Our target is a DUF4224 domain-containing protein from Xanthomonadales, or possibly one domain of it.

Here is its sequence: MSALLTPDDLQALTHKRQPAAQIRELRRMGLQPIVRADGTPAITWDAVNARMQGQAAKPRPQLNLRAFQKAG

And here is the nanobody we start from: EVQLVESGGGLVQPGGSLRLSCAASGYISSLPVVGWYRQAPGKGREFVAAILSTGSTDYADSVKGRFTISRDNSKNTVYLQMNSLRAEDTAVYYCAAWTRRYGKGAYWGQGTQVTVSS

A model of the two together, with the target as the first chain:
Amino acid sequence: MSALLTPDDLQALTHKRQPAAQIRELRRMGLQPIVRADGTPAITWDAVNARMQGQAAKPRPQLNLRAFQKAG
Amino acid sequence: EVQLVESGGGLVQPGGSLRLSCAASGYISSLPVVGWYRQAPGKGREFVAAILSTGSTDYADSVKGRFTISRDNSKNTVYLQMNSLRAEDTAVYYCAAWTRRYGKGAYWGQGTQVTVSS
């Protein structure tokens, strides 16, 4: 039951007004918008949230790198 | 370089409350999307809540009615108010944000531990 991002949400997320530009930016961000028959993009909160979760391998040292974080 | 810094985690009793903060530092001044995700030991990372710069919000079903995400644009900070905490909320909570300037999608903080234990 994931809601779609509104047109305002799409402008805020992509900083583009034109549908083709929005689609390009969404793909650059690693999202897979559905392109409607009229050429406009559709994307759900589920898709946005899942992309933010990422798929990166769990980094072994990040949770234990307090000293490196202090130096950096 | 963009850094996200989570704070506010800790040990709390069931039924208790915590407020997490996610502050952006470095040269990012606004965040179009900020979300909270959590990872319990031995499990995958799961969505908790997200907020857009428009103010639009979304929540995982498991936290609806108990957690509230909000943002303070003047401080470039996003909050997660966690009420009625349960043992299953125990996890490392990560803040994630998108910035159009980097073109890479989400950027993640280091995480803050939340432990709910009687």
């Amino acid at each position: 039951m994931s809601a779609l991002l509104t047109p305002d949400d799409l402008q805020a997320l992509t900083h583009k007004r034109q549908p083709a530009a929005q689609i390009r930016e969404l793909r650059r961000m690693g999202l897979q918008p559905i392109v409607r028959a009229d050429g406009t993009p559709a994307i759900t909160w589920d898709a946005v949230n899942a992309r933010m979760q990422g798929q990166a391998a769990k980094p072994r040292p990040q949770l234990n790198l307090r000293a490196f974080q202090k130096a950096g | 370089e963009v850094q996200l810094v989570e704070s506010g985690g800790g040990l709390v009793q069931p039924g208790g409350s915590l407020r997490l903060s996610c502050a952006a530092s470095g040269y990012i001044s606004s965040l179009p999307v900020v979300g909270w995700y959590r990872q319990a030991p031995g499990k995958g990372r799961e969505f908790v809540a997200a907020i857009l710069s428009t103010g639009s919000t979304d929540y995982a079903d498991s936290v609806k009615g108990r957690f509230t995400i909000s943002r303070d644009n003047s401080k470039n900070t996003v909050y997660l108010q966690m009420n009625s905490l349960r043992a299953e909320d125990t996890a490392v909570y990560y803040c994630a944000a998108w910035t159009r300037r980097y073109g890479k999608g989400a950027y993640w903080g280091q995480g803050t531990q939340v432990t709910v234990s009687s």

The target's site is largely helical, with hydrophobic residues such as L13, M29, W45 and M52 alongside polar D9, N49 and Q53. Its loops contribute L5, H15 and a stretch beginning at Q55.

Every structure and binding outcome you meet here is computed rather than measured. Numbering runs sequentially along each chain, following no antibody convention. I call the best design so far the template, and each mutant is built from it and compared with it.

## Mutant 1: D58E and R100K

When D58E and R100K are applied, contact with the target should weaken. The binder's D58, in CDR2, rests on target W45 and hydrogen-bonds to target N49, close to the negative charge of target D46. R100, in CDR3, lies against target H15. Both replacements conserve charge, yet the mutant cannot be placed reliably, and we cannot say which is responsible. We keep the template.

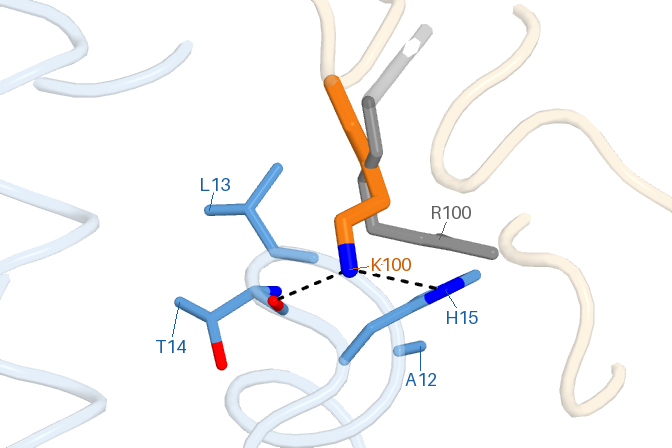
Here is R100K near target A12, L13, T14 and H15, with the old side chain gray, the new one orange and target residues blue. Dashes in these pictures mark polar contacts in a single prediction; the text follows the consensus of the predictions, so the two can differ.

## Mutant 2: D58N and R101D

The predicted outcome of D58N with R101D is a more stable complex. N58 stays against target W45, though without the hydrogen bond, while CDR3 position 101 has no lasting contact before or after. Removing a negative charge near target D46 plausibly helps, but neither replacement is tested alone. Both enter the template.

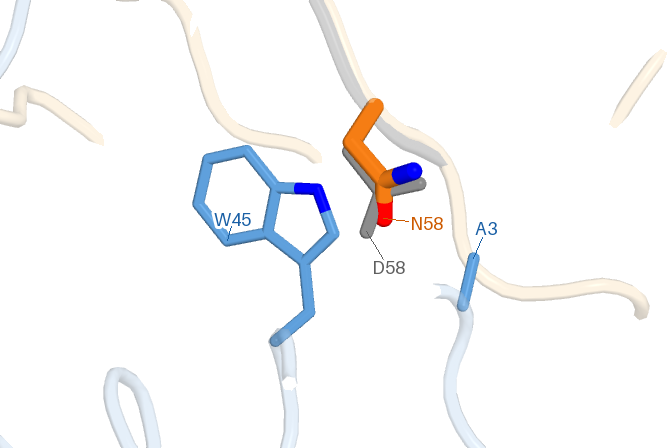
D58N appears beside target A3 and W45, with the old binder laid onto the new pose.

## Mutant 3: Y102L

In the Y102L mutant, the binder's modelled hold is about the same. Leucine at this CDR3 position leans on target M29, as tyrosine does, suggesting that the contact needs no aromatic ring. Binder R100 gains a hydrogen bond to target H15, and binder W108 meets target Q53, without clear benefit. Tyrosine stays.

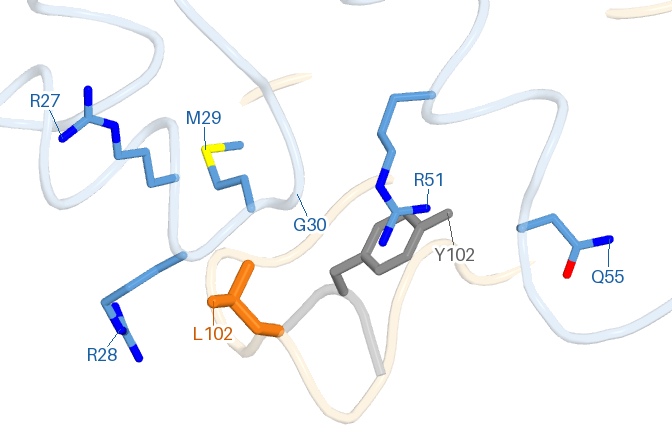
Y102L is shown with target residues including M29, R51 and Q55.

## Mutant 4: L52K and Y102W

Under L52K and Y102W, we expect the interaction to be strongly disfavoured. L52, in CDR2, sits against target D9 and W45, and Y102 against target M29. The mutant has no dependable placement. Lysine might seem a partner for that aspartate, but burying its charge beside tryptophan could be costly, as could the larger ring at 102. Neither is kept.

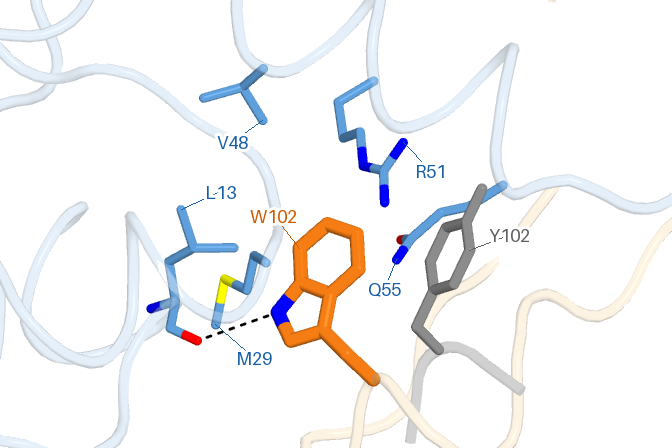
This view shows Y102W with target L13, M29, V48, R51 and Q55.

## Mutant 5: P32V

Checked in silico, P32V looks like an upgrade. This CDR1 residue trades contact with target L13 for target H15, and the binder's framework W108 settles against target Q53. Replacing proline frees the backbone, which may let the loop sit more comfortably while keeping a compact side chain. V32 joins the template.

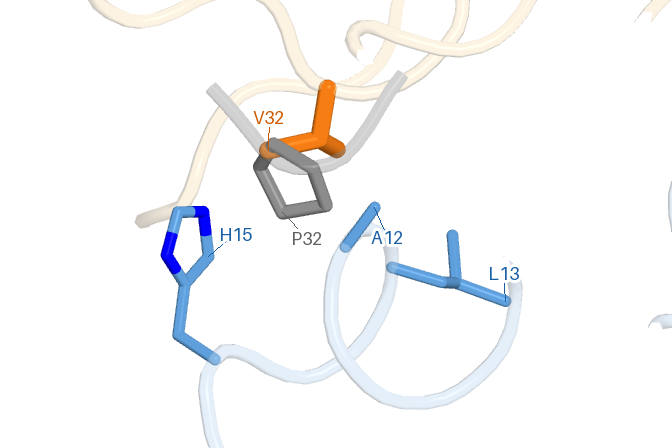
P32V is drawn beside target A12, L13 and H15.

## Mutant 6: N58M

The computed verdict on N58M is greatly reduced binding. In the current template, N58 touches target W45 and hydrogen-bonds to target N49. With methionine, no convincing arrangement emerges. Since this replacement comes alone, I infer that the short polar amide suits this spot better than a longer hydrophobic chain. We retain N58.

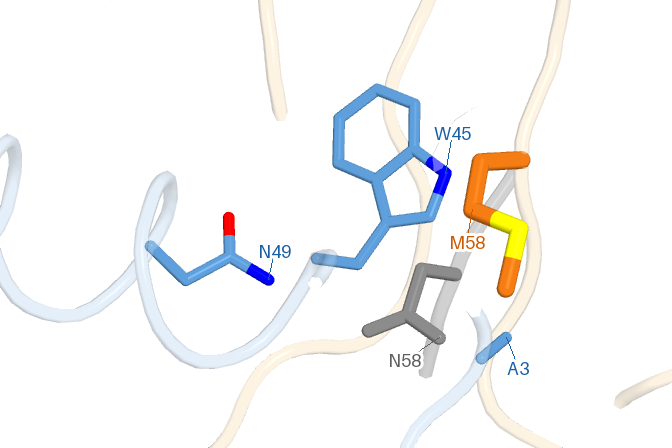
Here we see N58M with target A3, W45 and N49.

## Mutant 7: G35D and S53A

When G35D and S53A are applied, contact should weaken sharply in the model. G35, in CDR1, only grazes target M52, and S53, in CDR2, just brushes target A12. The mutant's position is uncertain. Aspartate may force bulk and charge into a tight space beside methionine, though losing the serine hydroxyl could also matter. The template stands.

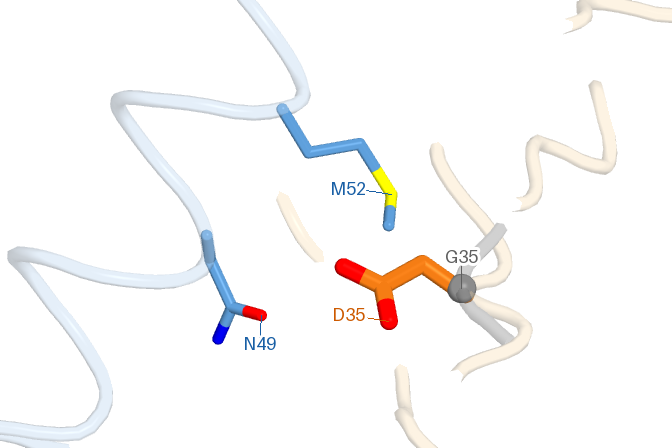
G35D is shown near target N49 and M52.

## Mutant 8: S56L and G105L

The predicted outcome of S56L with G105L is a much less stable complex. S56, in CDR2, hydrogen-bonds to target D9, which a leucine side chain cannot do. G105, in CDR3, skims target Q55, and leucine there could crowd the loop. Without a trustworthy structure for the mutant, both explanations remain open. We keep neither replacement.

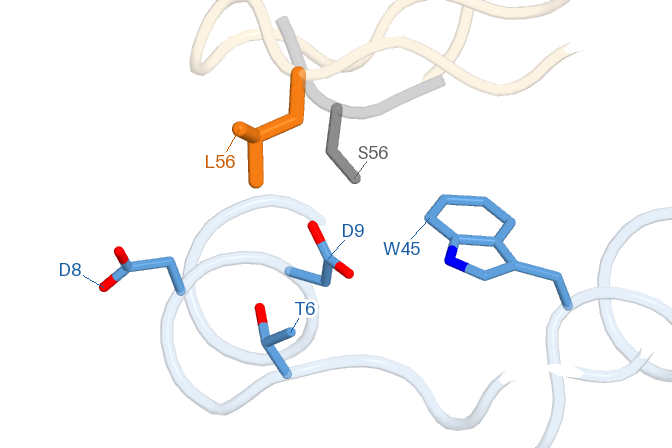
S56L appears with target T6, D8, D9 and W45.

## Mutant 9: A50S and L52F

With A50S and L52F, the binder's modelled hold is far weaker. Both original CDR2 residues lie against target W45, and L52 also reaches target D9. The mutant finds no reliable fit. Serine adds polarity and phenylalanine adds a rigid ring, so either might disturb snug packing around the tryptophan. Both are dropped.

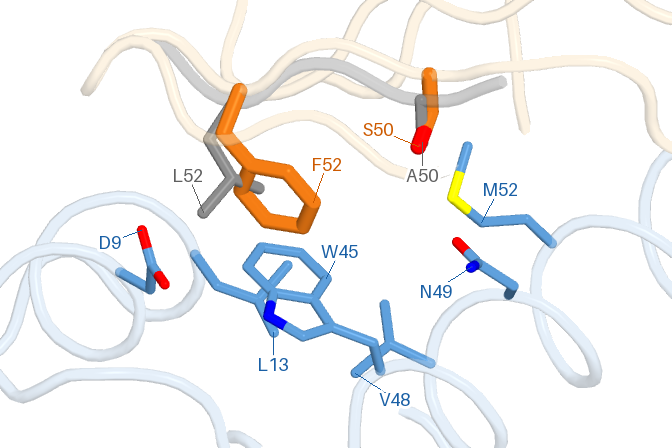
L52F and A50S are drawn with target residues including D9, L13 and W45.

## Mutant 10: S56T

Under S56T, we expect the interaction to be essentially unaffected. Threonine preserves the hydrogen bond to target D9 and adds some packing against it, while binder W98 loses touch with target M29. The shared hydroxyl seems to be the useful feature. Serine remains in the template.

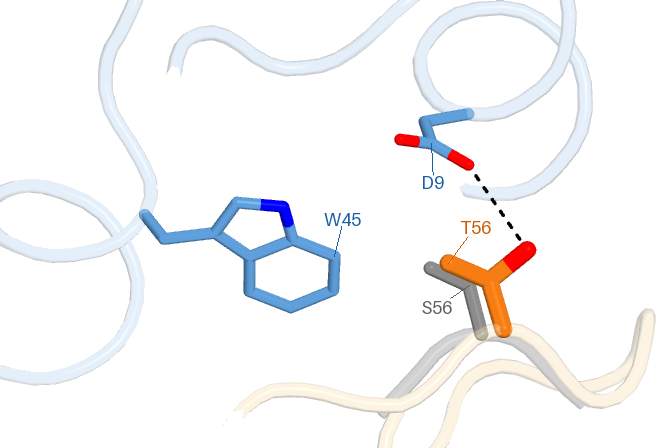
Here is S56T beside target D9 and W45.

## Mutant 11: V32P and Y102H

Checked in silico, V32P with Y102H looks like a downgrade. Position 32 swings from target H15 back to L13, and binder W108 leaves target Q53. H102 touches target R28 and M29 but lacks the hydrogen bond that tyrosine now makes to target E25. Undoing the earlier valine gain could explain the loss, so we cannot single out histidine. The template is unchanged.

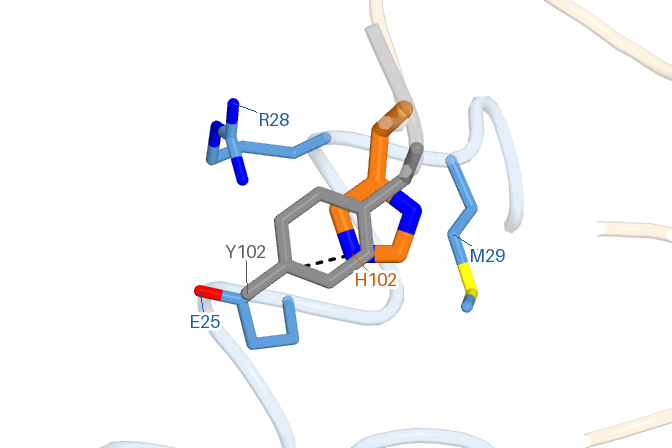
Y102H appears with target E25, R28 and M29, with the old binder laid onto the new pose.

## Mutant 12: V32W

The computed verdict on V32W is severely reduced binding. Valine sits against target H15, whereas tryptophan leaves the binder without a credible placement. Taken with the proline results, this suggests that position 32 needs some backbone freedom but has little room for a large ring. Valine stays.

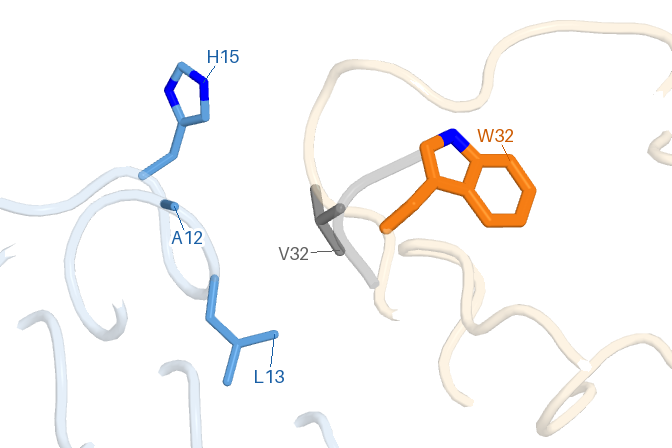
V32W is shown with target A12, L13 and H15.

## Mutant 13: R100S

When R100S is applied, predicted binding should persist about unchanged. Arginine's packing against target H15 gives way to glancing contacts with target L13, H15 and M29, and binder V32 also parts from that histidine. Close packing there therefore appears dispensable. With no clear gain, we keep R100.

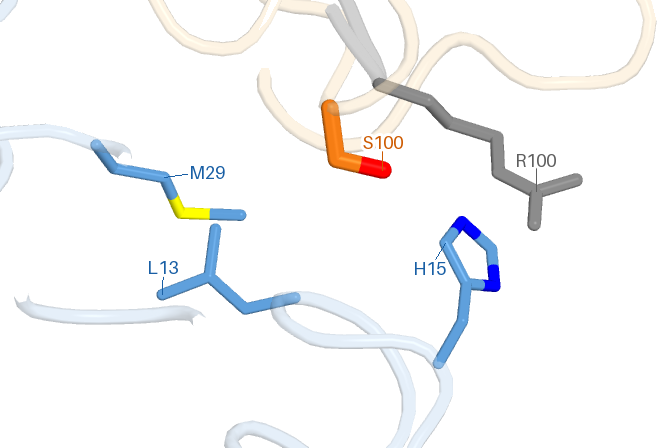
This view shows R100S near target L13, H15 and M29.

## Mutant 14: V33L and K104G

The predicted outcome of V33L with K104G is a far more stable complex. In CDR1, L33 keeps valine's contact with target M52 and extends to target W45. Position 104, in CDR3, makes no persistent contact either way. Elsewhere, binder R45 gains a hydrogen bond to the backbone of target Q53, and binder Y102 gains one to target Q55, while binder V32 and W108 lose target H15 and A56, respectively.

Leucine may fill a hydrophobic gap, and glycine may let CDR3 settle differently, but we cannot divide the credit. Both enter the template.

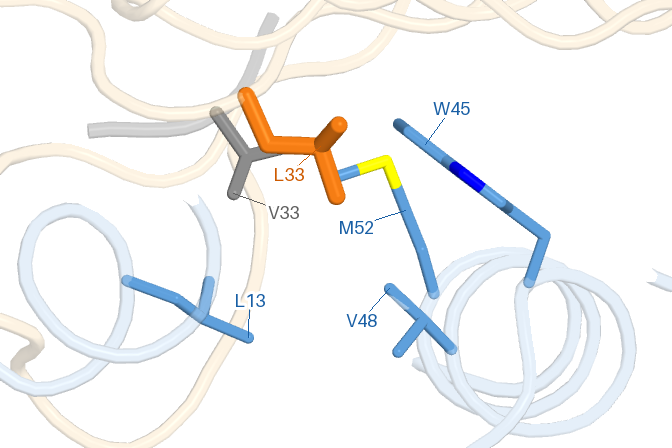
V33L is drawn with target L13, W45, V48 and M52.

## Mutant 15: N58I and W98M

With N58I and W98M, the binder's modelled hold is much weaker. W98, in CDR3, spans target L13, M29, V48, R51, M52 and Q55, hydrogen-bonding to the last. Methionine retains only target M29 and M52. I58 touches target M1 and W45 but gives up the hydrogen bond to target N49.

The binder shifts, and despite some new contacts, its framework Y37 and R45 lose their hydrogen bonds to the target backbone. Both replacements plausibly hurt, and neither is kept.

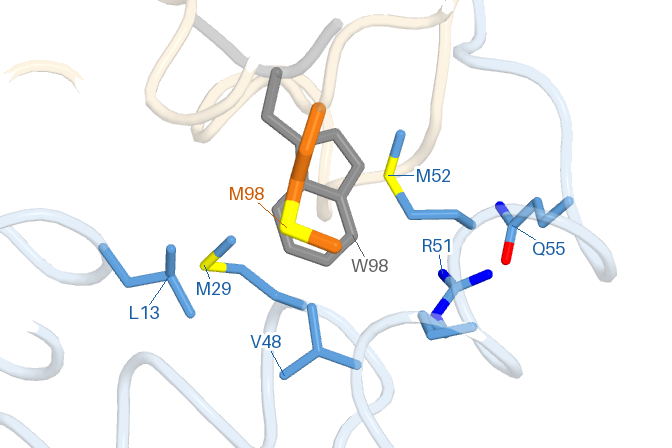
W98M appears among target L13, M29, V48, R51, M52 and Q55.

## Mutant 16: S53A and A106L

Under S53A and A106L, we expect the interaction to be heavily disfavoured. A106, in CDR3, uses its backbone to hydrogen-bond with target Q55 and K58. Leucine loses those bonds and meets target M52 instead, while position 53 loses its faint touch on target A12. The binder moves, again breaking hydrogen bonds from its Y37 and R45. Bulk at 106 may prevent a close backbone approach, although S53A is never tested alone. We keep the template.

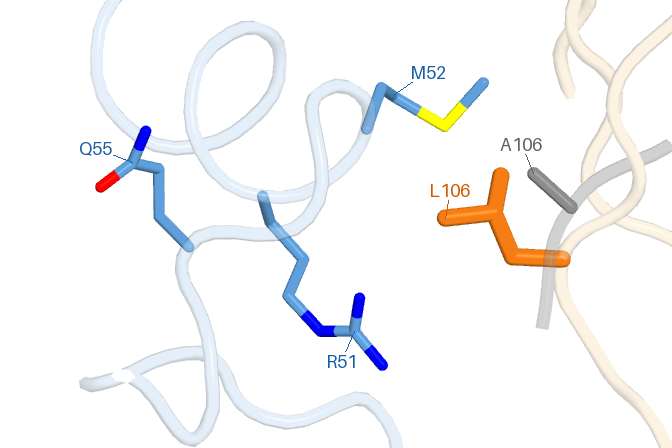
A106L is shown near target R51, M52 and Q55.

## What this target wants

The best design overall is mutant 14, carrying P32V, V33L, D58N, R101D and K104G. It is predicted to bind far better than the start, with a confidently modelled interface.

Here is its sequence: EVQLVESGGGLVQPGGSLRLSCAASGYISSLVLVGWYRQAPGKGREFVAAILSTGSTNYADSVKGRFTISRDNSKNTVYLQMNSLRAEDTAVYYCAAWTRDYGGGAYWGQGTQVTVSS

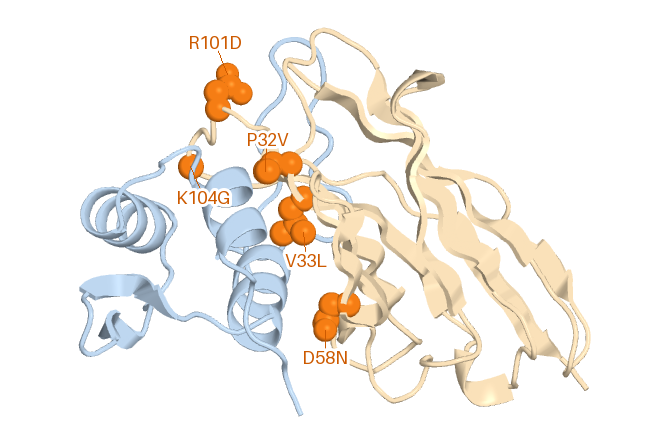
The whole final complex shows the target in pale blue and the binder in pale orange, with side chains that differ from the start as orange spheres.

The predictions favour a hydrophobic centre, with the binder's L33 bridging target W45 and M52, its L52 against target W45, and its broad W98 ring covering the patch around target M29 and M52. Around that centre, they favour short polar side chains: hydroxyls at binder 54 and 56 for target D9, and a neutral amide at 58 for target N49. Binder Y37, R45 and W108 hydrogen-bond to the target backbone, and a small A106 lies close along the target's Q55 loop. Compact valine suits binder position 32, while 100 tolerates serine and 102 tolerates leucine.

They argue most directly against tryptophan at binder position 32 and methionine at 58, and more mildly against proline at 32. With less certainty, because those replacements come in pairs, they also discourage charge at 35, charge or an aromatic ring at 52, shrinking W98, and putting leucine at 56, 105 or 106.